# A minibinder for BRI1-like protein 2, substitution by substitution

## The starting design

The starting design is a 64-residue minibinder that lays a helix and a strand against a segment of serine/threonine-protein kinase BRI1-like protein 2 from Triticinae.

Target: MAGIDLSGNSLSQEIPGGLTTLLGLRYLNLSGNHLSGCIPEDIGNLVLLESLDLSQNQLSGEIPPSFAALKAMSALNLSTNDLSGRIPTGSQLQTLVDPSIYSNNPGLCGFPLKDCVNSSDTDAK

Starting binder: MRRVSYYLDDGYIVIPEFDRDEVWEIVIEIFKKIRKEDPDADLTITVEEDEDGNMTIHIYVEEN

The two are predicted to dock like this:
Amino acid sequence: MAGIDLSGNSLSQEIPGGLTTLLGLRYLNLSGNHLSGCIPEDIGNLVLLESLDLSQNQLSGEIPPSFAALKAMSALNLSTNDLSGRIPTGSQLQTLVDPSIYSNNPGLCGFPLKDCVNSSDTDAK
Amino acid sequence: MRRVSYYLDDGYIVIPEFDRDEVWEIVIEIFKKIRKEDPDADLTITVEEDEDGNMTIHIYVEEN
Repeated sequence: MAGIDLSGNSLSQEIPGGLTTLLGLRYLNLSGNHLSGCIPEDIGNLVLLESLDLSQNQLSGEIPPSFAALKAMSALNLSTNDLSGRIPTGSQLQTLVDPSIYSNNPGLCGFPLKDCVNSSDTDAK
Repeated sequence: MRRVSYYLDDGYIVIPEFDRDEVWEIVIEIFKKIRKEDPDADLTITVEEDEDGNMTIHIYVEEN
């Protein structure tokens, strides 16, 4: 069992890309800090990750598509950030049906939240 | 860059003082070193902040 819990601190940097090289990590909690920037795009490298809590930070950008590779995930919390775009789809991710996982991210859309509205689909045309 | 010393003994290590900006580097370095030396060890790294804002990194290691 390998876990990292940095929650409830005043960390104000970005999540470093080196974090996604920590293979074997099962538990990661960075909630309740002042983290900024994007979630690392290769976070799906942490294939054994069972619990991920990034809530209550200032993370921005889209949720990386590599989240679909997180097939051991049983607990996820990305709430209360500034994330945007469509929530990735994946067989394991779609089993996490509680919309509170993604709450307080006004730019997010897609299951389990409301479907992405026409403004996004219309602009993509 | 702060060098970090730790022991794989009793499964408990405390790192007393560090700069808040060093947290990521220390955590990543320790995780990799312990996983390389004992990939089957149970490893938990936590950070706590006391009432005065002092931060402490706790490293819990249990060998298999």

The binder's helix covers a largely hydrophobic surface: Val23 meets target Leu11, Trp24 lies among leucines and Pro16, and Phe31 rests on Ala2, Ile4, Leu22 and Leu25. Its second strand pairs with the target's backbone through Leu43, Ile45 and Val47, while Met55 on the third strand touches target Asn9.

All structures and changes in binding here are computed, not measured. Each round substitutes binder residues in the running best, initially the starting design.

## Round 1: tyrosine in place of Trp24, glycine in place of Phe31, threonine in place of Glu49

This trio, when placed in the running best, unfavorably shifts predicted binding. Tyr24 keeps most of tryptophan's contacts, and Thr49 gains hydrogen bonds to target Asn9. Gly31, lacking a side chain, vacates the hydrophobic patch, and nearby Ile28 and Lys32 lose their packing on target Leu22. Glycine is the likeliest cause, though its effect is not isolated.

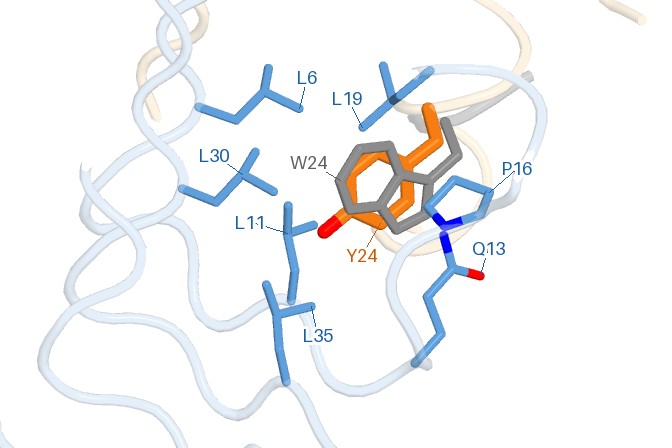
Tyrosine (orange) in place of Trp24 (gray), with target residues (blue) including Leu6, Pro16 and Leu19. Dashes in these pictures mark polar contacts in a single prediction; the text counts only contacts that most of the models share.

## Round 2: glutamate in place of Arg35

After this substitution, the binder is predicted to hold on about as tightly as the running best does. Both side chains merely graze target Ala2 and Gly24, which may explain why reversing the charge matters so little. Arg35 stays.

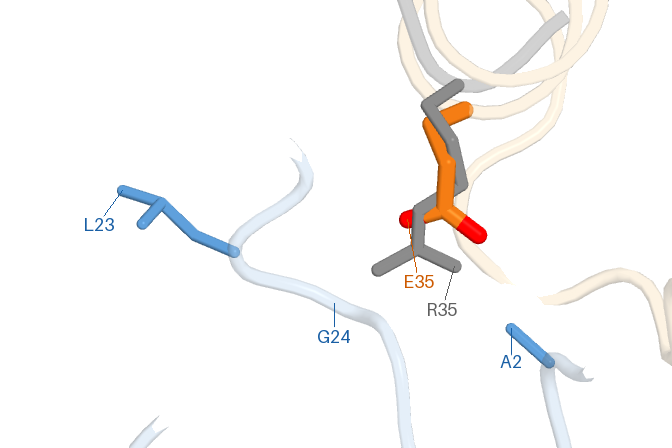
Glutamate in place of Arg35, with target Ala2, Leu23 and Gly24.

## Round 3: leucine in place of Phe31, histidine in place of Glu48

Note: this pair is expected to weaken the complex. Leu31 still meets target Ala2, Ile4 and Leu22 but no longer Leu25, and hydrogen bonds to target Thr21 and Met1 disappear elsewhere. Position 48 only brushes target Asn9 either way, so the lost ring seems the more probable cause.

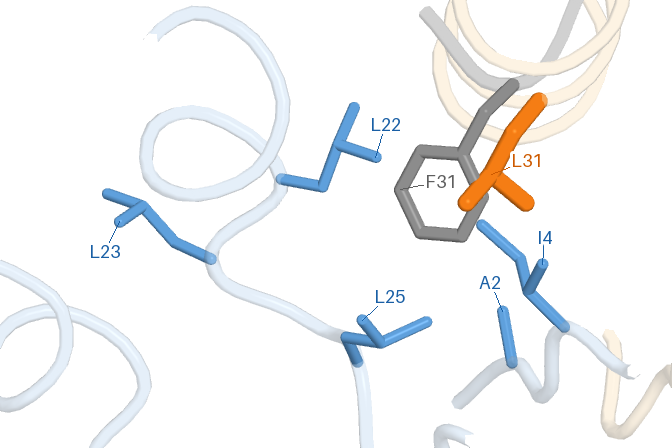
Leucine in place of Phe31, with target Ala2, Ile4, Leu22 and Leu25.

## Round 4: glutamine in place of Phe31, arginine in place of Asp42, alanine in place of Met55

Once these are in the sequence, predicted affinity is much lower, and the binder cannot be placed reliably. The substitutions remove a ring from the hydrophobic patch, the aspartate that bonds to target Met1, and the side chain covering target Asn9. Their separate costs are unknown.

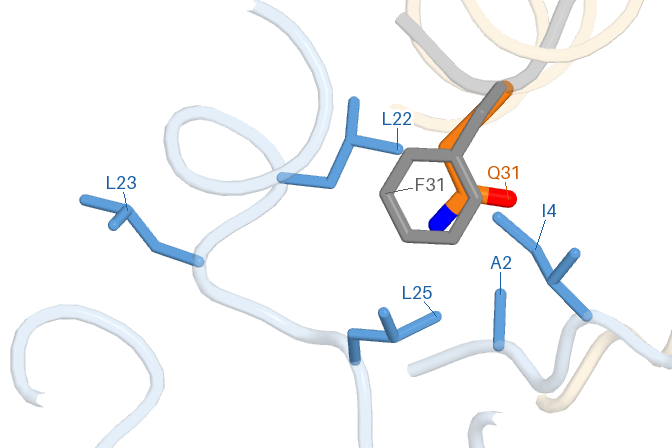
Glutamine in place of Phe31, with target Ala2, Ile4, Leu22 and Leu25.

## Round 5: leucine in place of Trp24, leucine in place of Arg35

The computed verdict on this pair is essentially unchanged binding. Leu24 loses target Leu19 and Leu35 but retains Leu6, Gln13, Pro16 and Leu30, while binder Glu25 and Val27 add packing nearby. Position 35 remains peripheral. A smaller hydrophobic residue apparently suffices at 24, but neither substitution is kept.

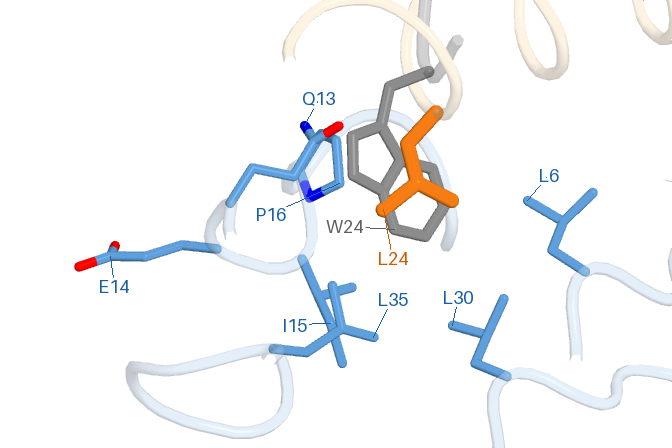
Leucine in place of Trp24, with target Leu6, Gln13, Pro16 and Leu30.

## Round 6: tyrosine in place of Val27, methionine in place of Leu43

Placed in the running best, these substitutions shift predicted binding very unfavorably, leaving no trustworthy arrangement of the complex. Binder Val27 normally sits against target Ile4, and Leu43 pairs with the backbone of Met1 and Gly3. A bulky tyrosine might push the helix away, but methionine could also contribute.

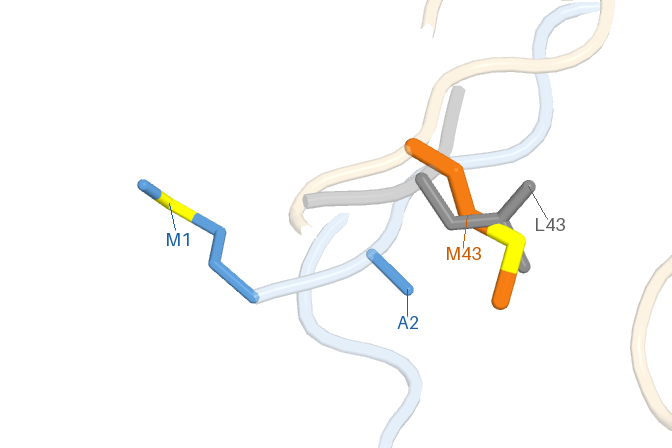
Methionine in place of Leu43, with target Met1 and Ala2.

## Round 7: valine in place of Phe31

With valine here, the modelled binder holds on more loosely than the running best does. Val31 reaches only target Leu22, giving up Ala2, Ile4 and Leu25, and a new salt bridge from binder Asp42 to target Arg26 does not compensate. This lone substitution suggests that the patch needs a large side chain to span it.

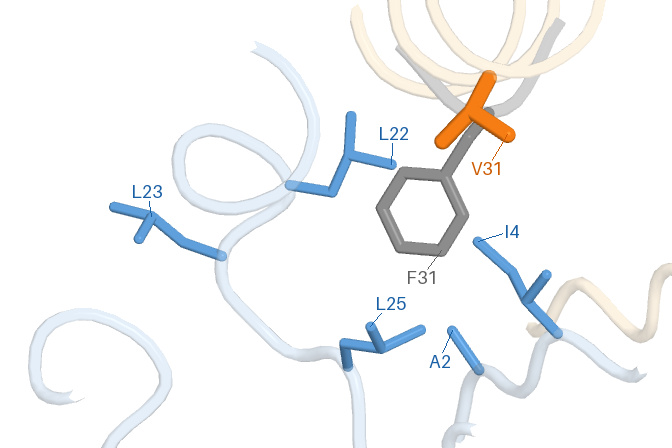
Valine in place of Phe31, with target Ala2, Ile4, Leu22 and Leu25.

## Round 8: methionine in place of Thr44

This substitution is expected to strengthen the complex. Threonine, on the pairing strand, hardly reaches target Gly3, whereas methionine lies against both Gly3 and target Tyr27. Its long, flexible side chain plausibly covers space that glycine leaves open. Met44 enters the running best.

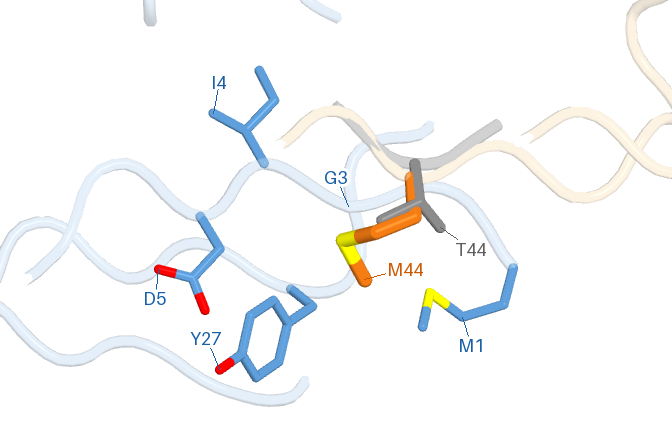
Methionine in place of Thr44, with target Gly3 and Tyr27.

## Round 9: proline in place of Glu49, arginine in place of Met55

Once this pair is in the sequence, predicted affinity is higher. Arg55 keeps methionine's packing on target Asn9 and adds hydrogen bonds to its side chain and backbone, a natural role for a guanidinium group. Pro49 only skims target Gly8 and Asn9, while binder Val47 gains contact with Asn9. The credit cannot be divided here, and both substitutions are carried forward.

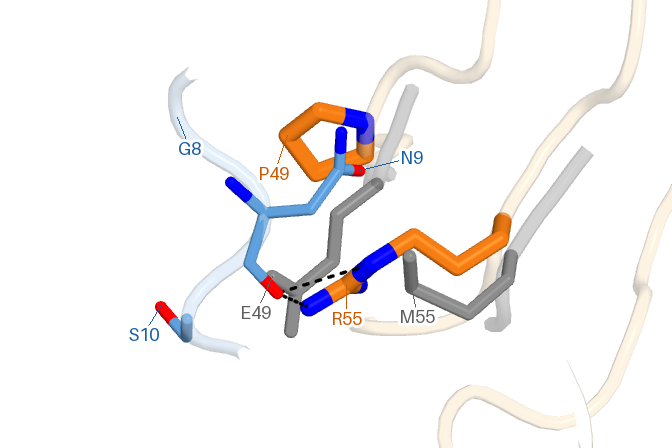
Arginine in place of Met55 and proline in place of Glu49, with target Gly8, Asn9 and Ser10.

## Round 10: valine in place of Phe18, glutamate in place of Asp21, tyrosine in place of Phe31

The computed verdict on these three is improved binding. Tyr31 preserves the ring's packing and adds hydrogen bonds to the backbone of target Leu23 and Leu25, presumably through its hydroxyl. Glu21 gains a backbone hydrogen bond to target Gln13, while loop position 18 makes no lasting contact before or after. Tyrosine offers an appealing explanation but is not tested alone. All three join the running best.

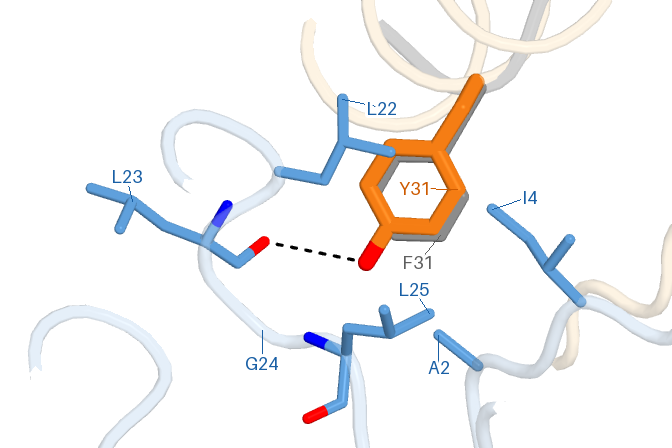
Tyrosine in place of Phe31, with target Ile4, Leu22, Leu23 and Leu25.

## Round 11: glutamate in place of Val23

Glutamate, when placed in the running best, shifts predicted binding sharply for the worse. Valine nestles against target Leu6 and Leu11; glutamate keeps only Leu11, and binder Arg20 loses its packing on Ser10 and Leu11. Burying a charge among leucines is probably costly, so Val23 stays.

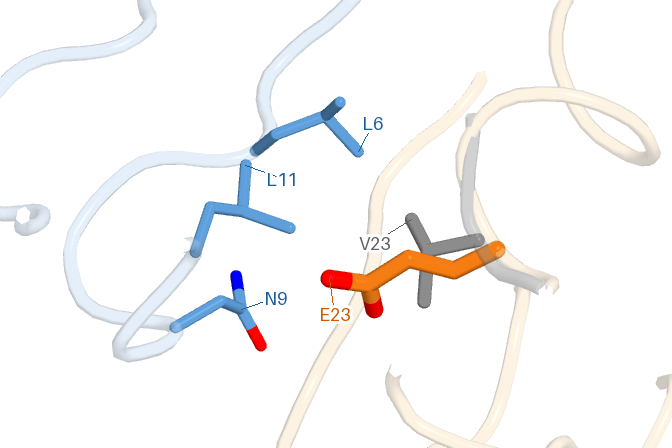
Glutamate in place of Val23, with target Leu6, Asn9 and Leu11.

## Round 12: phenylalanine in place of Trp24, alanine in place of Ile59

After these substitutions, the binder is predicted to grip about as tightly as the running best does. Phe24 covers much the same surface, trading target Leu19 for Leu11, and binder Ile28 picks up Leu19. Position 59 has no persistent target contact. Position 24 again looks adaptable, and the running best is unchanged.

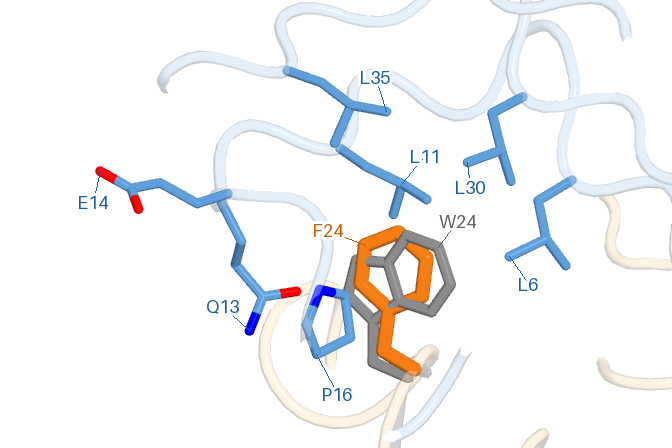
Phenylalanine in place of Trp24, with target Leu6, Leu11, Pro16 and Leu30.

## Round 13: proline in place of Arg20

Proline is expected to leave the complex about as strong as before. It gives up arginine's hydrogen bond to the backbone of target Ser10 and its packing on Ser10 and Leu11. The contacts do not explain why this costs so little. Arg20 is retained.

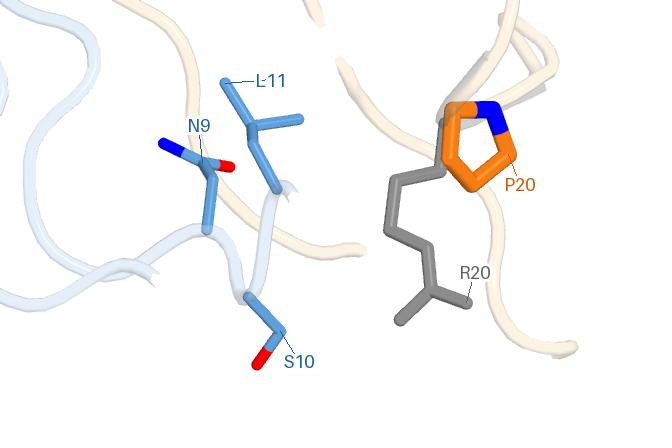
Proline in place of Arg20, with target Asn9, Ser10 and Leu11.

## Round 14: asparagine in place of Asp10

With asparagine in the sequence, predicted affinity is about the same. Neither residue in this binder loop steadily touches the target, so the charge probably matters little. The substitution is not adopted.

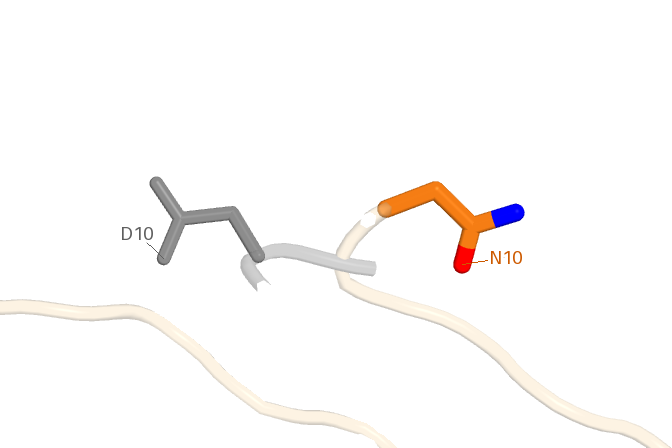
Asparagine in place of Asp10, with the old binder laid onto the new pose and no target residue near enough to draw.

## Round 15: glutamine in place of Pro49

The computed verdict on glutamine is reduced binding. Like proline, it only grazes the target loop around Gly8 and Asn9, but binder Arg55 loses its packing on Asn9 and its hydrogen bond to that side chain. Proline may therefore help indirectly, by keeping arginine well positioned, and it stays.

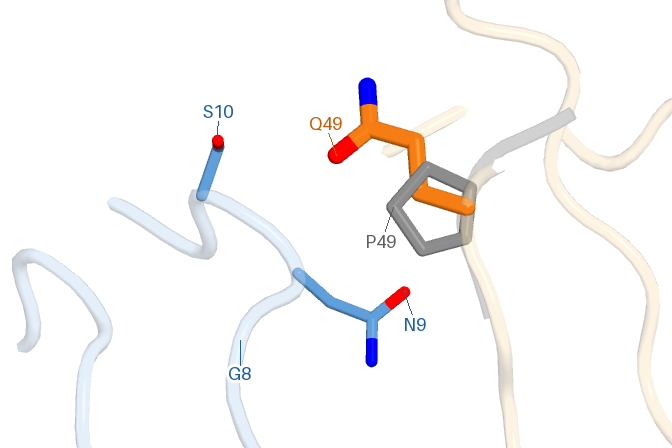
Glutamine in place of Pro49, with target Gly8, Asn9 and Ser10.

## Round 16: isoleucine in place of Tyr31, leucine in place of Met44, leucine in place of Ile45

Together these shift predicted binding strongly downward, and the binder's placement becomes uncertain. Isoleucine lacks both the ring and the hydroxyl used at 31, while the leucines alter the strand running along target Gly3 and Asp5. The result fits the earlier losses at 31, although no single substitution can be blamed.

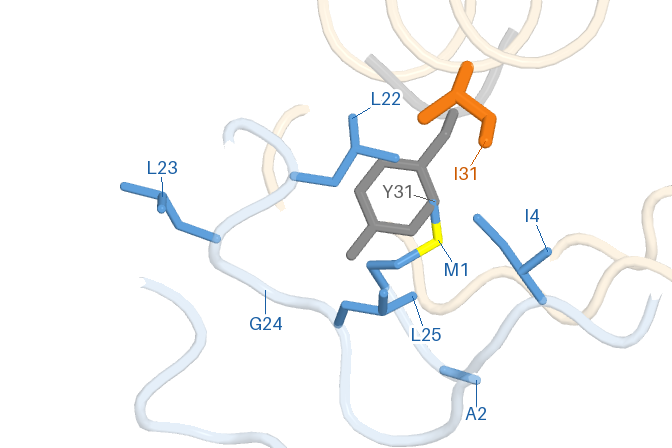
Isoleucine in place of Tyr31, with target Ile4, Leu22, Leu23 and Leu25.

## The final design

The best design is that of round 10, carrying Val18, Glu21, Tyr31, Met44, Pro49 and Arg55. Its interface is confidently modelled, and it is predicted to bind far better than the starting design.

Final binder: MRRVSYYLDDGYIVIPEVDREEVWEIVIEIYKKIRKEDPDADLMITVEPDEDGNRTIHIYVEEN

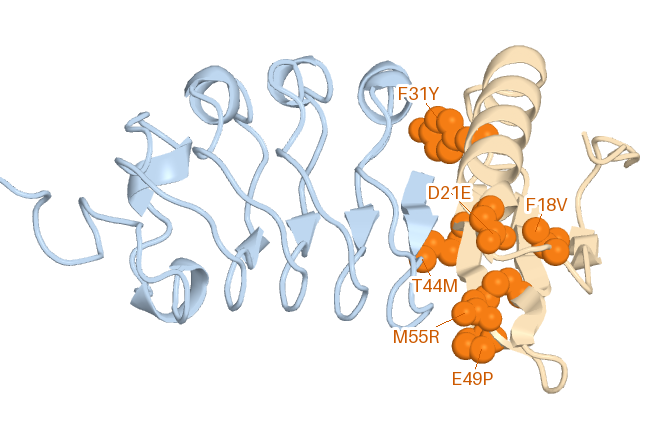
The final complex, with the target pale blue, the binder pale orange and the side chains that differ from the start as orange spheres.

## What this target wants

The predictions favor a hydrophobic helix face beside a backbone-paired strand. On the binder's helix, they favor an aromatic ring at 31, with tyrosine also able to bond to the target's backbone, and nonpolar valine at 23. Position 24 appears to accept tryptophan, phenylalanine or leucine, and Val27 and Ile28 complete the face.

On the strands, they favor preserving the pairing through 43, 45 and 47, with methionine at 44 over target Gly3, and Arg55 bonding to target Asn9 alongside Pro49. Positions 10, 20 and 35 tolerate the substitutions tried.

The clearest things to avoid are a negative charge at 23, a small side chain at 31 and glutamine at 49. Every design without a ring at 31 is predicted to bind less well, and bulk at 27 is suspect, though never tested alone.